# Side-chain swaps in a minibinder against a bacterial ProQ/FinO domain-containing protein

The target is a bacterial ProQ/FinO domain-containing protein.

Target sequence: MSNSSLKEQLEAAAFKLVGTSEKKKTILKKQKSAMLDYFQYGVELLKAHFPCCFKDPNEIQPLKVGIKQDLVKRLGGLEDVVINDKACMIKSLNYYVNTIAYHKRVLVGTARVDLDGNAVGMVTAEEALYAEQRRQHKQQSKVSA

Starting binder: SEVERLFKKAIRLSRKVIERKGGFFSKFLAEQFEGYLEFLLELYKDGFSDKKVEKYAKEFLDFLKRF

Predicted starting complex, target first:
């Protein structure tokens, strides 16, 4: 059986795991706060295990394209990290790269870093433009609210 | 295959836990369980041996049984 068939099944099932909110926006607000705490814990784990790669907001460096696969490989080799923390780090990687602080650092010609802090590639003009658009969209959402 | 069987079982048990816990906990657990499933899927895609993937799948199943 091919990996792509299993991948499709897992992706469909994963999206179905996100529970439906049965009730009001108040419940959703509390759920968002708990999710933020979960992602922030995962970012602390990422910084603890890969300090040359994941940084505090003012020191953020753009990440290697495809770094998620590198992270999974490294976590697969870390026998002393409980699998809950591995899962948390993977979800929190997406959070980390979608913050305004991260997008501010995605500038043309900036070196991307791998998990060990080595320079691996550079931010392209297209990538920098996309990051600026993402950042401006988030800022506009906050102002118009 | 055994990997496929373990993944299907993990998905099924994940749903049962989320449905049983309900409310606030179910959304939080769904994110955690999705992280587990993403980890397993990416390991499998990266060509880790079935034995290694099965080990982690069994660890996730053991975790799910605690709920």
């Amino acid at each position: 059986m091919s990996n792509s068939s299993l991948k499709e099944q897992l992706e469909a099932a994963a999206f179905k795991l996100v529970g439906t909110s049965e009730k009001k926006k108040t419940i959703l607000k509390k759920q968002k706060s708990a999710m933020l705490d979960y992602f922030q814990y995962g970012v602390e784990l990422l910084k603890a295990h890969f300090p040359c790669c994941f940084k505090d907001p003012n020191e953020i460096q753009p990440l290697k394209v495809g770094i998620k696969q590198d992270l999974v490989k490294r976590l697969g080799g870390l026998e002393d990290v409980v699998i809950n923390d591995k899962a948390c780090m993977i979800k929190s990687l997406n959070y980390y790269v979608n913050t305004i602080a991260y997008h501010k650092r995605v500038l043309v010609g900036t070196a991307r870093v791998d998990l060990d802090g080595n320079a691996v590639g550079m931010v392209t003009a297209e990538e920098a433009l996309y990051a600026e658009q993402r950042r401006q969209h988030k800022q506009q959402s906050k102002v118009s609210a | 295959s055994e990997v496929e069987r373990l993944f299907k079982k993990a998905i099924r048990l994940s749903r049962k836990v989320i449905e049983r816990k309900g409310g606030f906990f179910s959304k939080f657990l769904a994110e955690q369980f999705e992280g587990y499933l993403e980890f397993l899927l990416e390991l499998y895609k990266d060509g880790f041996s079935d034995k290694k993937v099965e080990k982690y799948a069994k660890e996730f199943l053991d975790f799910l049984k605690r709920f």

All structures are predictions, and every change in binding is computed from them rather than measured.

## L41K

L41K, in the binder's second helix, outperforms the starting design in silico and becomes the running best. The leucine rests against target K7, whereas the lysine lies against target M1. The pose also shifts: binder I11 trades target L10 for L6, and binder I18 moves from target L17 to L10 and A13. The gain may owe more to this reseating than to the lysine's own contact.

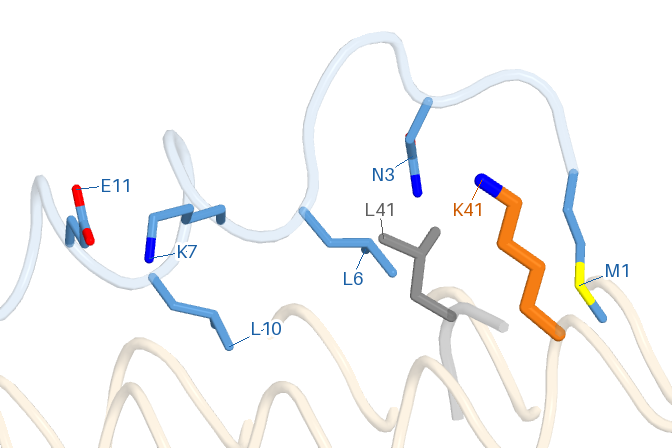
L41K with target M1, L6, K7 and L10, showing the old side chain in gray, the new one in orange and target residues in blue. Dashes in these pictures mark polar contacts in a single prediction; the text follows the consensus of the predictions, so the two can differ.

## E31F

E31F, also in the second helix, leaves predicted binding about level and is not kept. The glutamate forms salt bridges with target K7 and K91 and touches target M35. Phenylalanine instead packs against target M35, Y38, F39 and K91, so added nonpolar contact may offset the lost charge pairing.

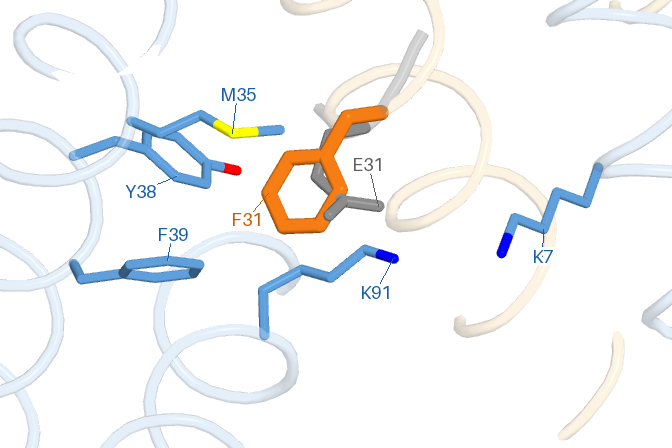
E31F with target K7, M35, Y38, F39 and K91.

## Y36V

The predicted effect of Y36V is strongly positive, and this variant becomes the running best. The second-helix tyrosine contacts target I83, N84 and A87 and hydrogen-bonds to N84, while valine retains only the A87 contact. Binder E59 now reaches target I83 and hydrogen-bonds to its backbone, and binder E34 gains target L10. The aromatic ring plausibly holds the neighboring surfaces apart, which would make its own contacts a poor bargain.

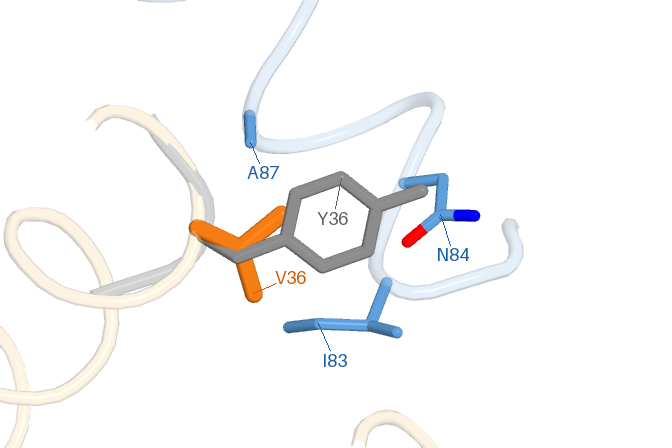
Y36V with target I83, N84 and A87.

## E34L and E38D

Together, E34L and E38D are predicted to be tolerated without benefit, and neither is retained. In the second helix, binder E34 lies along target L6, K7 and L10 and pairs with target K91. Leucine keeps L6 and K7 but gives up L10 and the salt bridge. The shorter aspartate at binder position 38 only grazes target L6. Neither lost interaction appears essential.

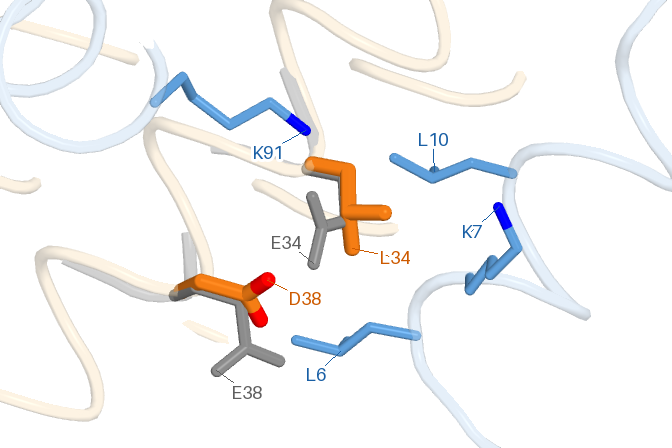
E34L and E38D with target L6, K7, L10 and K91.

## Q32K and D46A

The variant carrying Q32K and D46A is superior by the score and becomes the running best. Both sites are in the second helix. Lysine lies against target Y38 just as glutamine does. The aspartate skims target Q69, V72 and K73, and alanine skims only V72 and K73. Binder F39 also picks up target A87. These modest changes do not clearly explain the gain, and neither swap can be credited alone.

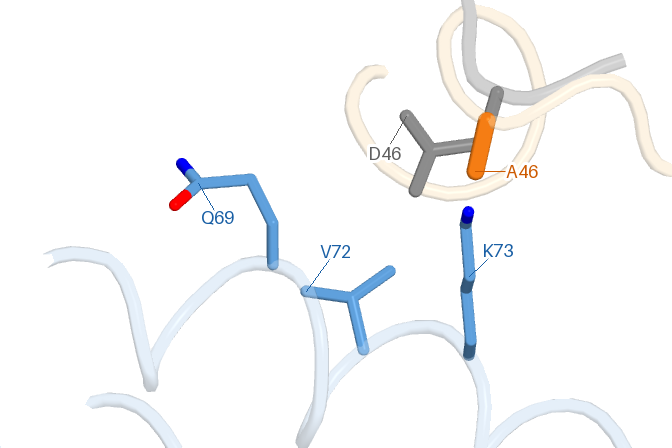
D46A with target Q69, V72 and K73.

## E38D

On its own, E38D is neutral in silico and is set aside. Shortening the side chain by a methylene preserves its charge but nearly removes its contact with target L6, which suggests that this contact contributes little.

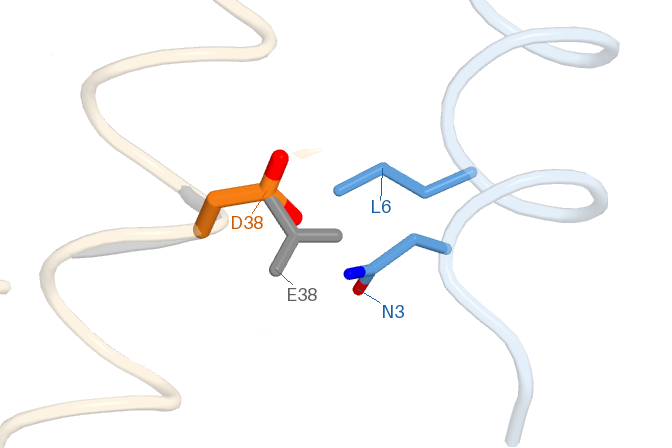
E38D with target N3 and L6.

## E38M and L43F

E38M combined with L43F underperforms in silico, so the running best stands. Methionine preserves the contact with target L6. Further along the second helix, binder L43 only brushes target V72 and G76, whereas phenylalanine presses against G76. Binder Y56 loses both its packing and its backbone hydrogen bond there, although binder K52 gains a bond to that backbone. The ring may displace Y56, but the cost cannot be assigned to either swap alone.

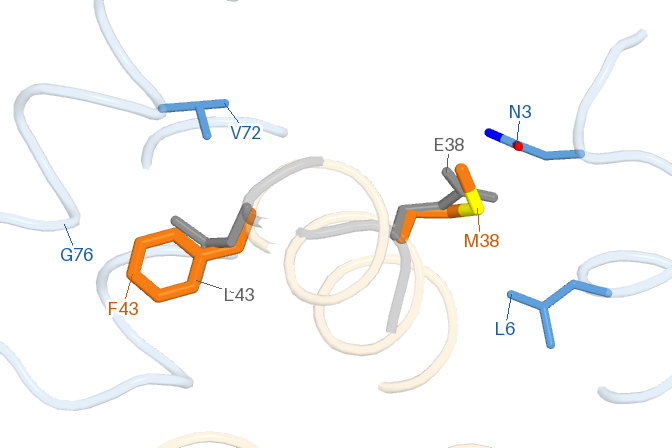
L43F and E38M with target N3, L6, V72 and G76.

## F24Y and K27S

F24Y with K27S is level with the running best by the score and is not adopted. In the loop before the binder's second helix, tyrosine reproduces the phenylalanine's packing on target F15 and I27 and its backbone hydrogen bond to target Q31. At the start of that helix, serine gives up the lysine's packing on Q31 and only grazes Q31 and target A14. The added hydroxyl and the lost lysine together seem to matter little.

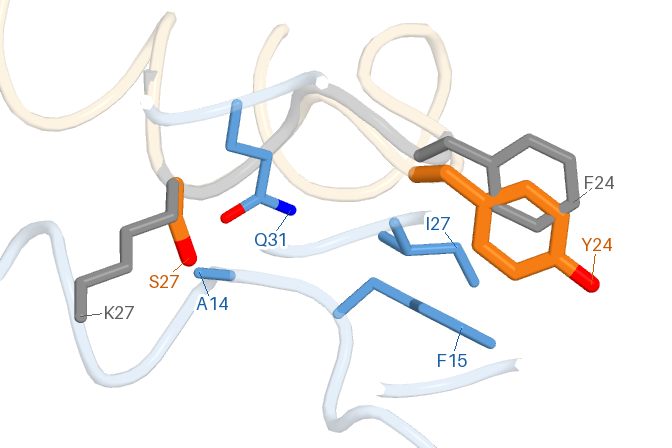
F24Y and K27S with target A14, F15, I27 and Q31.

## I18L and E42D

The predicted effect of I18L with E42D is negligible, and both are dropped. In the first helix, leucine covers the same nonpolar patch as isoleucine: target L10, A13 and A14. In the second, aspartate keeps the contact with target V72 and adds a salt bridge to target K68. Meanwhile, binder R15 loses its hydrogen bond to the backbone of target Q9, and binder S26 moves its bond from target F15 to A14. Gains and losses may cancel.

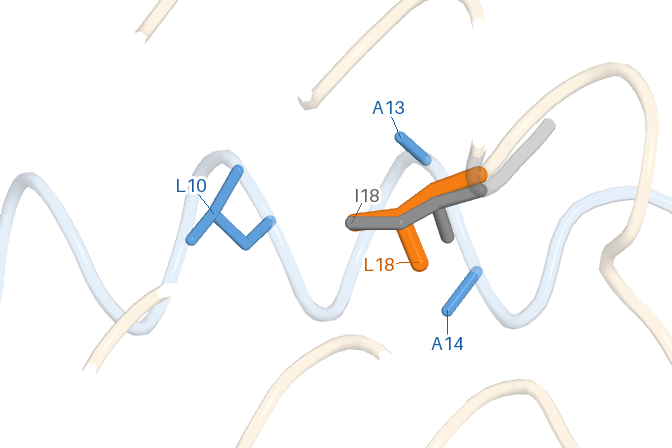
I18L with target L10, A13 and A14.

## A46E

A46E is expected neither to enhance nor to reduce affinity, and alanine stays. Where alanine hardly reaches the target, glutamate lies against target Q69, V72 and K73 and forms a salt bridge with K73. The charge pair may earn too little to repay the cost of desolvating and ordering flexible side chains.

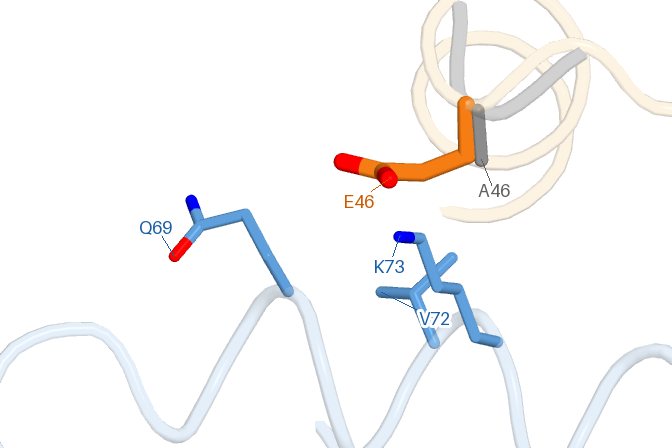
A46E with target Q69, V72 and K73.

## F24L and E34F

F24L and E34F are jointly predicted to be tolerated, leaving the running best unchanged. The loop leucine keeps target I27 and the backbone bond to target Q31 but loses target F15. Phenylalanine at binder position 34 contacts target N3, L6 and K7, giving up L10 and the salt bridge to K91. As with leucine at this site, the acidic group appears dispensable.

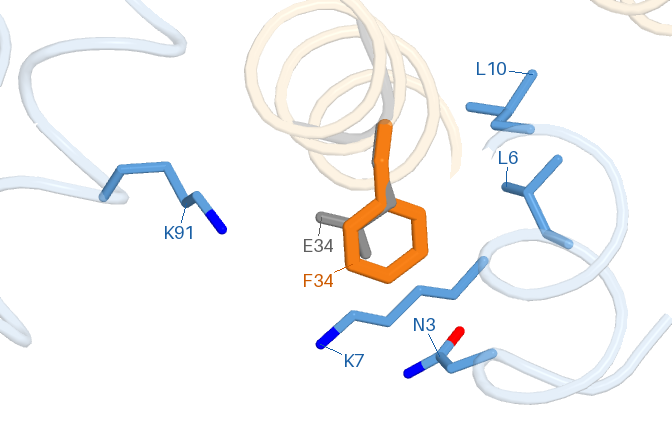
E34F with target N3, L6, K7, L10 and K91.

## F25M

F25M matches the running best in silico and is not carried forward. The loop phenylalanine spans target K30, Q31 and A34, while the slimmer methionine contacts only Q31. The ring's wider coverage seems to add little.

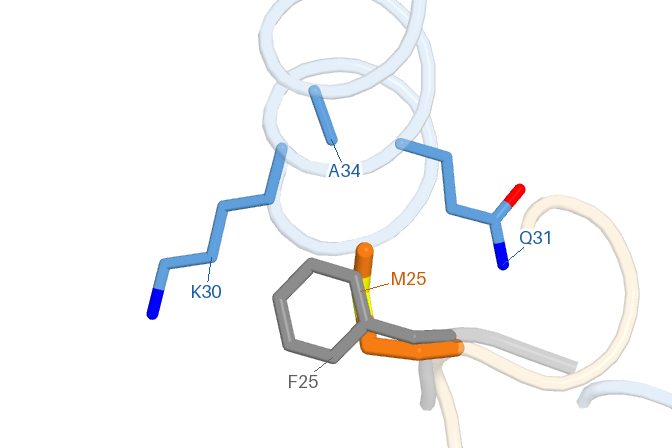
F25M with target K30, Q31 and A34.

## V36F and L43V

The pairing of V36F and L43V is predicted to be highly damaging and is discarded. Phenylalanine extends from target A87 to I83 and N84, much as the original tyrosine does, and the new valine settles against target V72. Farther away, binder R15, I18 and F25 lose contacts with target Q9, A13 and K30, respectively. Aromatic bulk at binder position 36 may again prevent good seating. That reading agrees with Y36V, although L43V could share the cost.

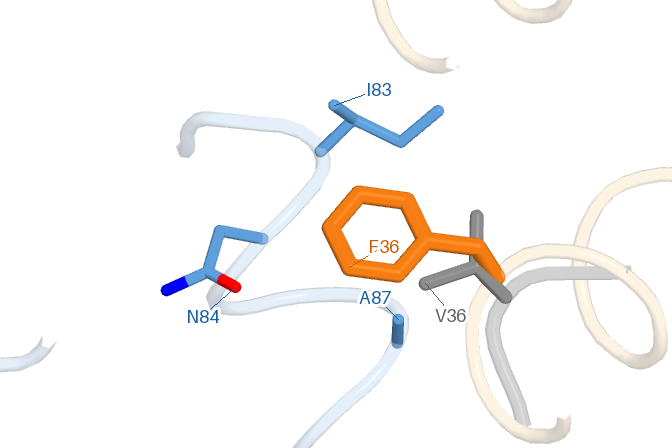
V36F with target I83, N84 and A87, with the old binder laid onto the new pose.

## F24L

Alone, F24L has no appreciable predicted effect and is not kept. Leucine again loses target F15 while holding target I27 and the hydrogen bond to target Q31. That bond uses the binder's backbone, which may help explain why phenylalanine, tyrosine and leucine are all accepted here.

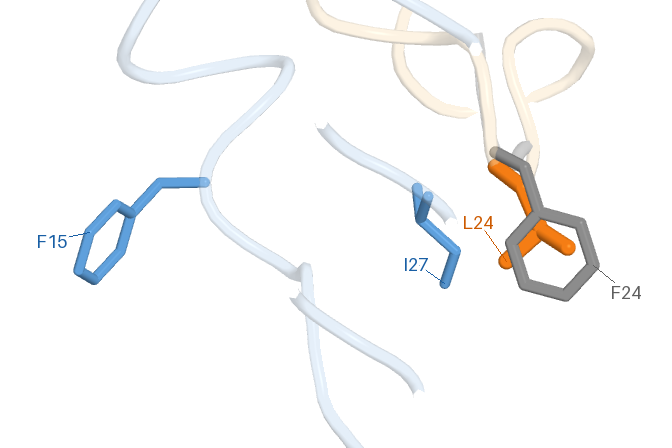
F24L with target F15 and I27.

## F28L

By the score, F28L is on a par with the running best, which remains in place. Early in the second helix, leucine meets the same target residues as phenylalanine: A34, M35 and Y38. Small contacts come and go elsewhere. An aliphatic side chain seems to suit this largely nonpolar patch as well as a ring does.

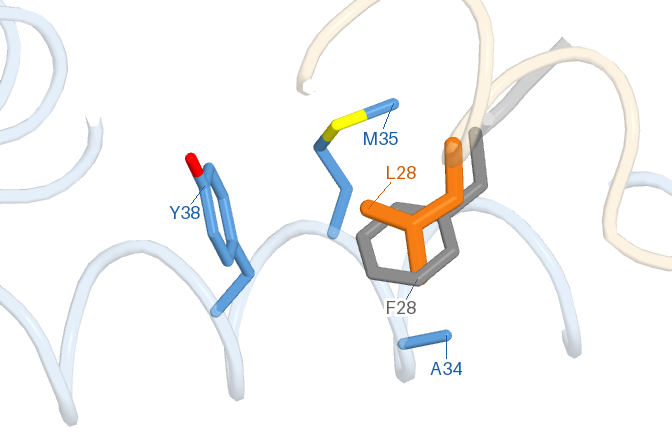
F28L with target A34, M35 and Y38.

## K27R

K27R is neutral in silico, so lysine is retained. Arginine preserves the positive charge but replaces packing on target Q31 with glancing contact at target A14, L28 and Q31. Together with the serine variant, this suggests that little depends on this side chain.

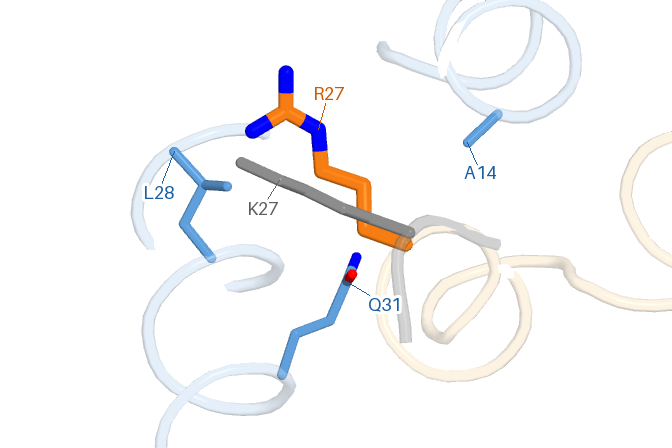
K27R with target A14, L28 and Q31.

## F63Y

F63Y, in the third helix, is predicted to be tolerated with no gain and is not adopted. Both rings rest against target N84, and the added hydroxyl makes no new hydrogen bond to the target.

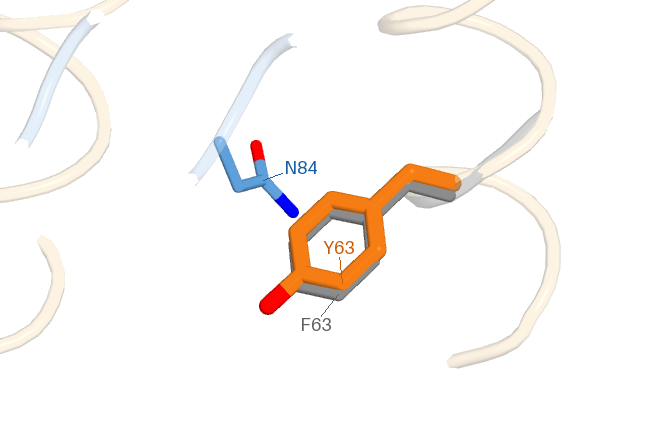
F63Y with target N84.

## The overall best design

The best design carries Q32K, Y36V, L41K and D46A. It far outperforms the starting binder in silico, and its interface is predicted with confidence.

Final sequence: SEVERLFKKAIRLSRKVIERKGGFFSKFLAEKFEGVLEFLKELYKAGFSDKKVEKYAKEFLDFLKRF

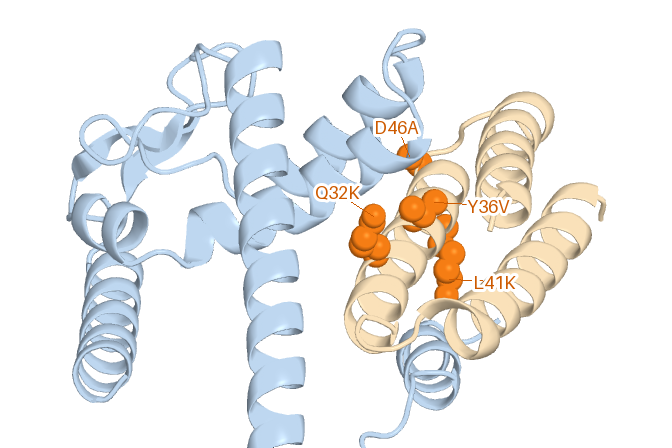
The final complex, with the target in pale blue, the binder in pale orange and side chains that differ from the start as orange spheres.

## What the predictions favor against this target

The modelled interface rests largely on nonpolar packing. Binder F7, I11, I18, A30 and L37 cover the target surface around L6, L10, A13 and A14. Binder position 28 meets target A34, M35 and Y38 with either phenylalanine or leucine. Binder F39 sits among target V72, L75, I83, K86, A87 and I90, while binder Y56 and E59 hydrogen-bond to the backbones of target G76 and I83. F39, Y56 and E59 are never swapped, so their importance is inferred from contacts alone.

The clearest predicted preference is for a compact side chain, valine, at binder position 36, facing target A87. The predictions also favor lysine over leucine at position 41, near the target's N-terminus, and the combination of K32 and A46. Binder positions 24, 25, 27, 31, 34 and 63 accept the alternatives tried, and new salt bridges from positions 42 and 46 bring no net predicted gain.

The main thing to avoid is an aromatic ring at binder position 36, even though it touches more of the target. Leucine is the safer choice at position 43, since both variants that replace it fare worse in silico, although each also carries another swap.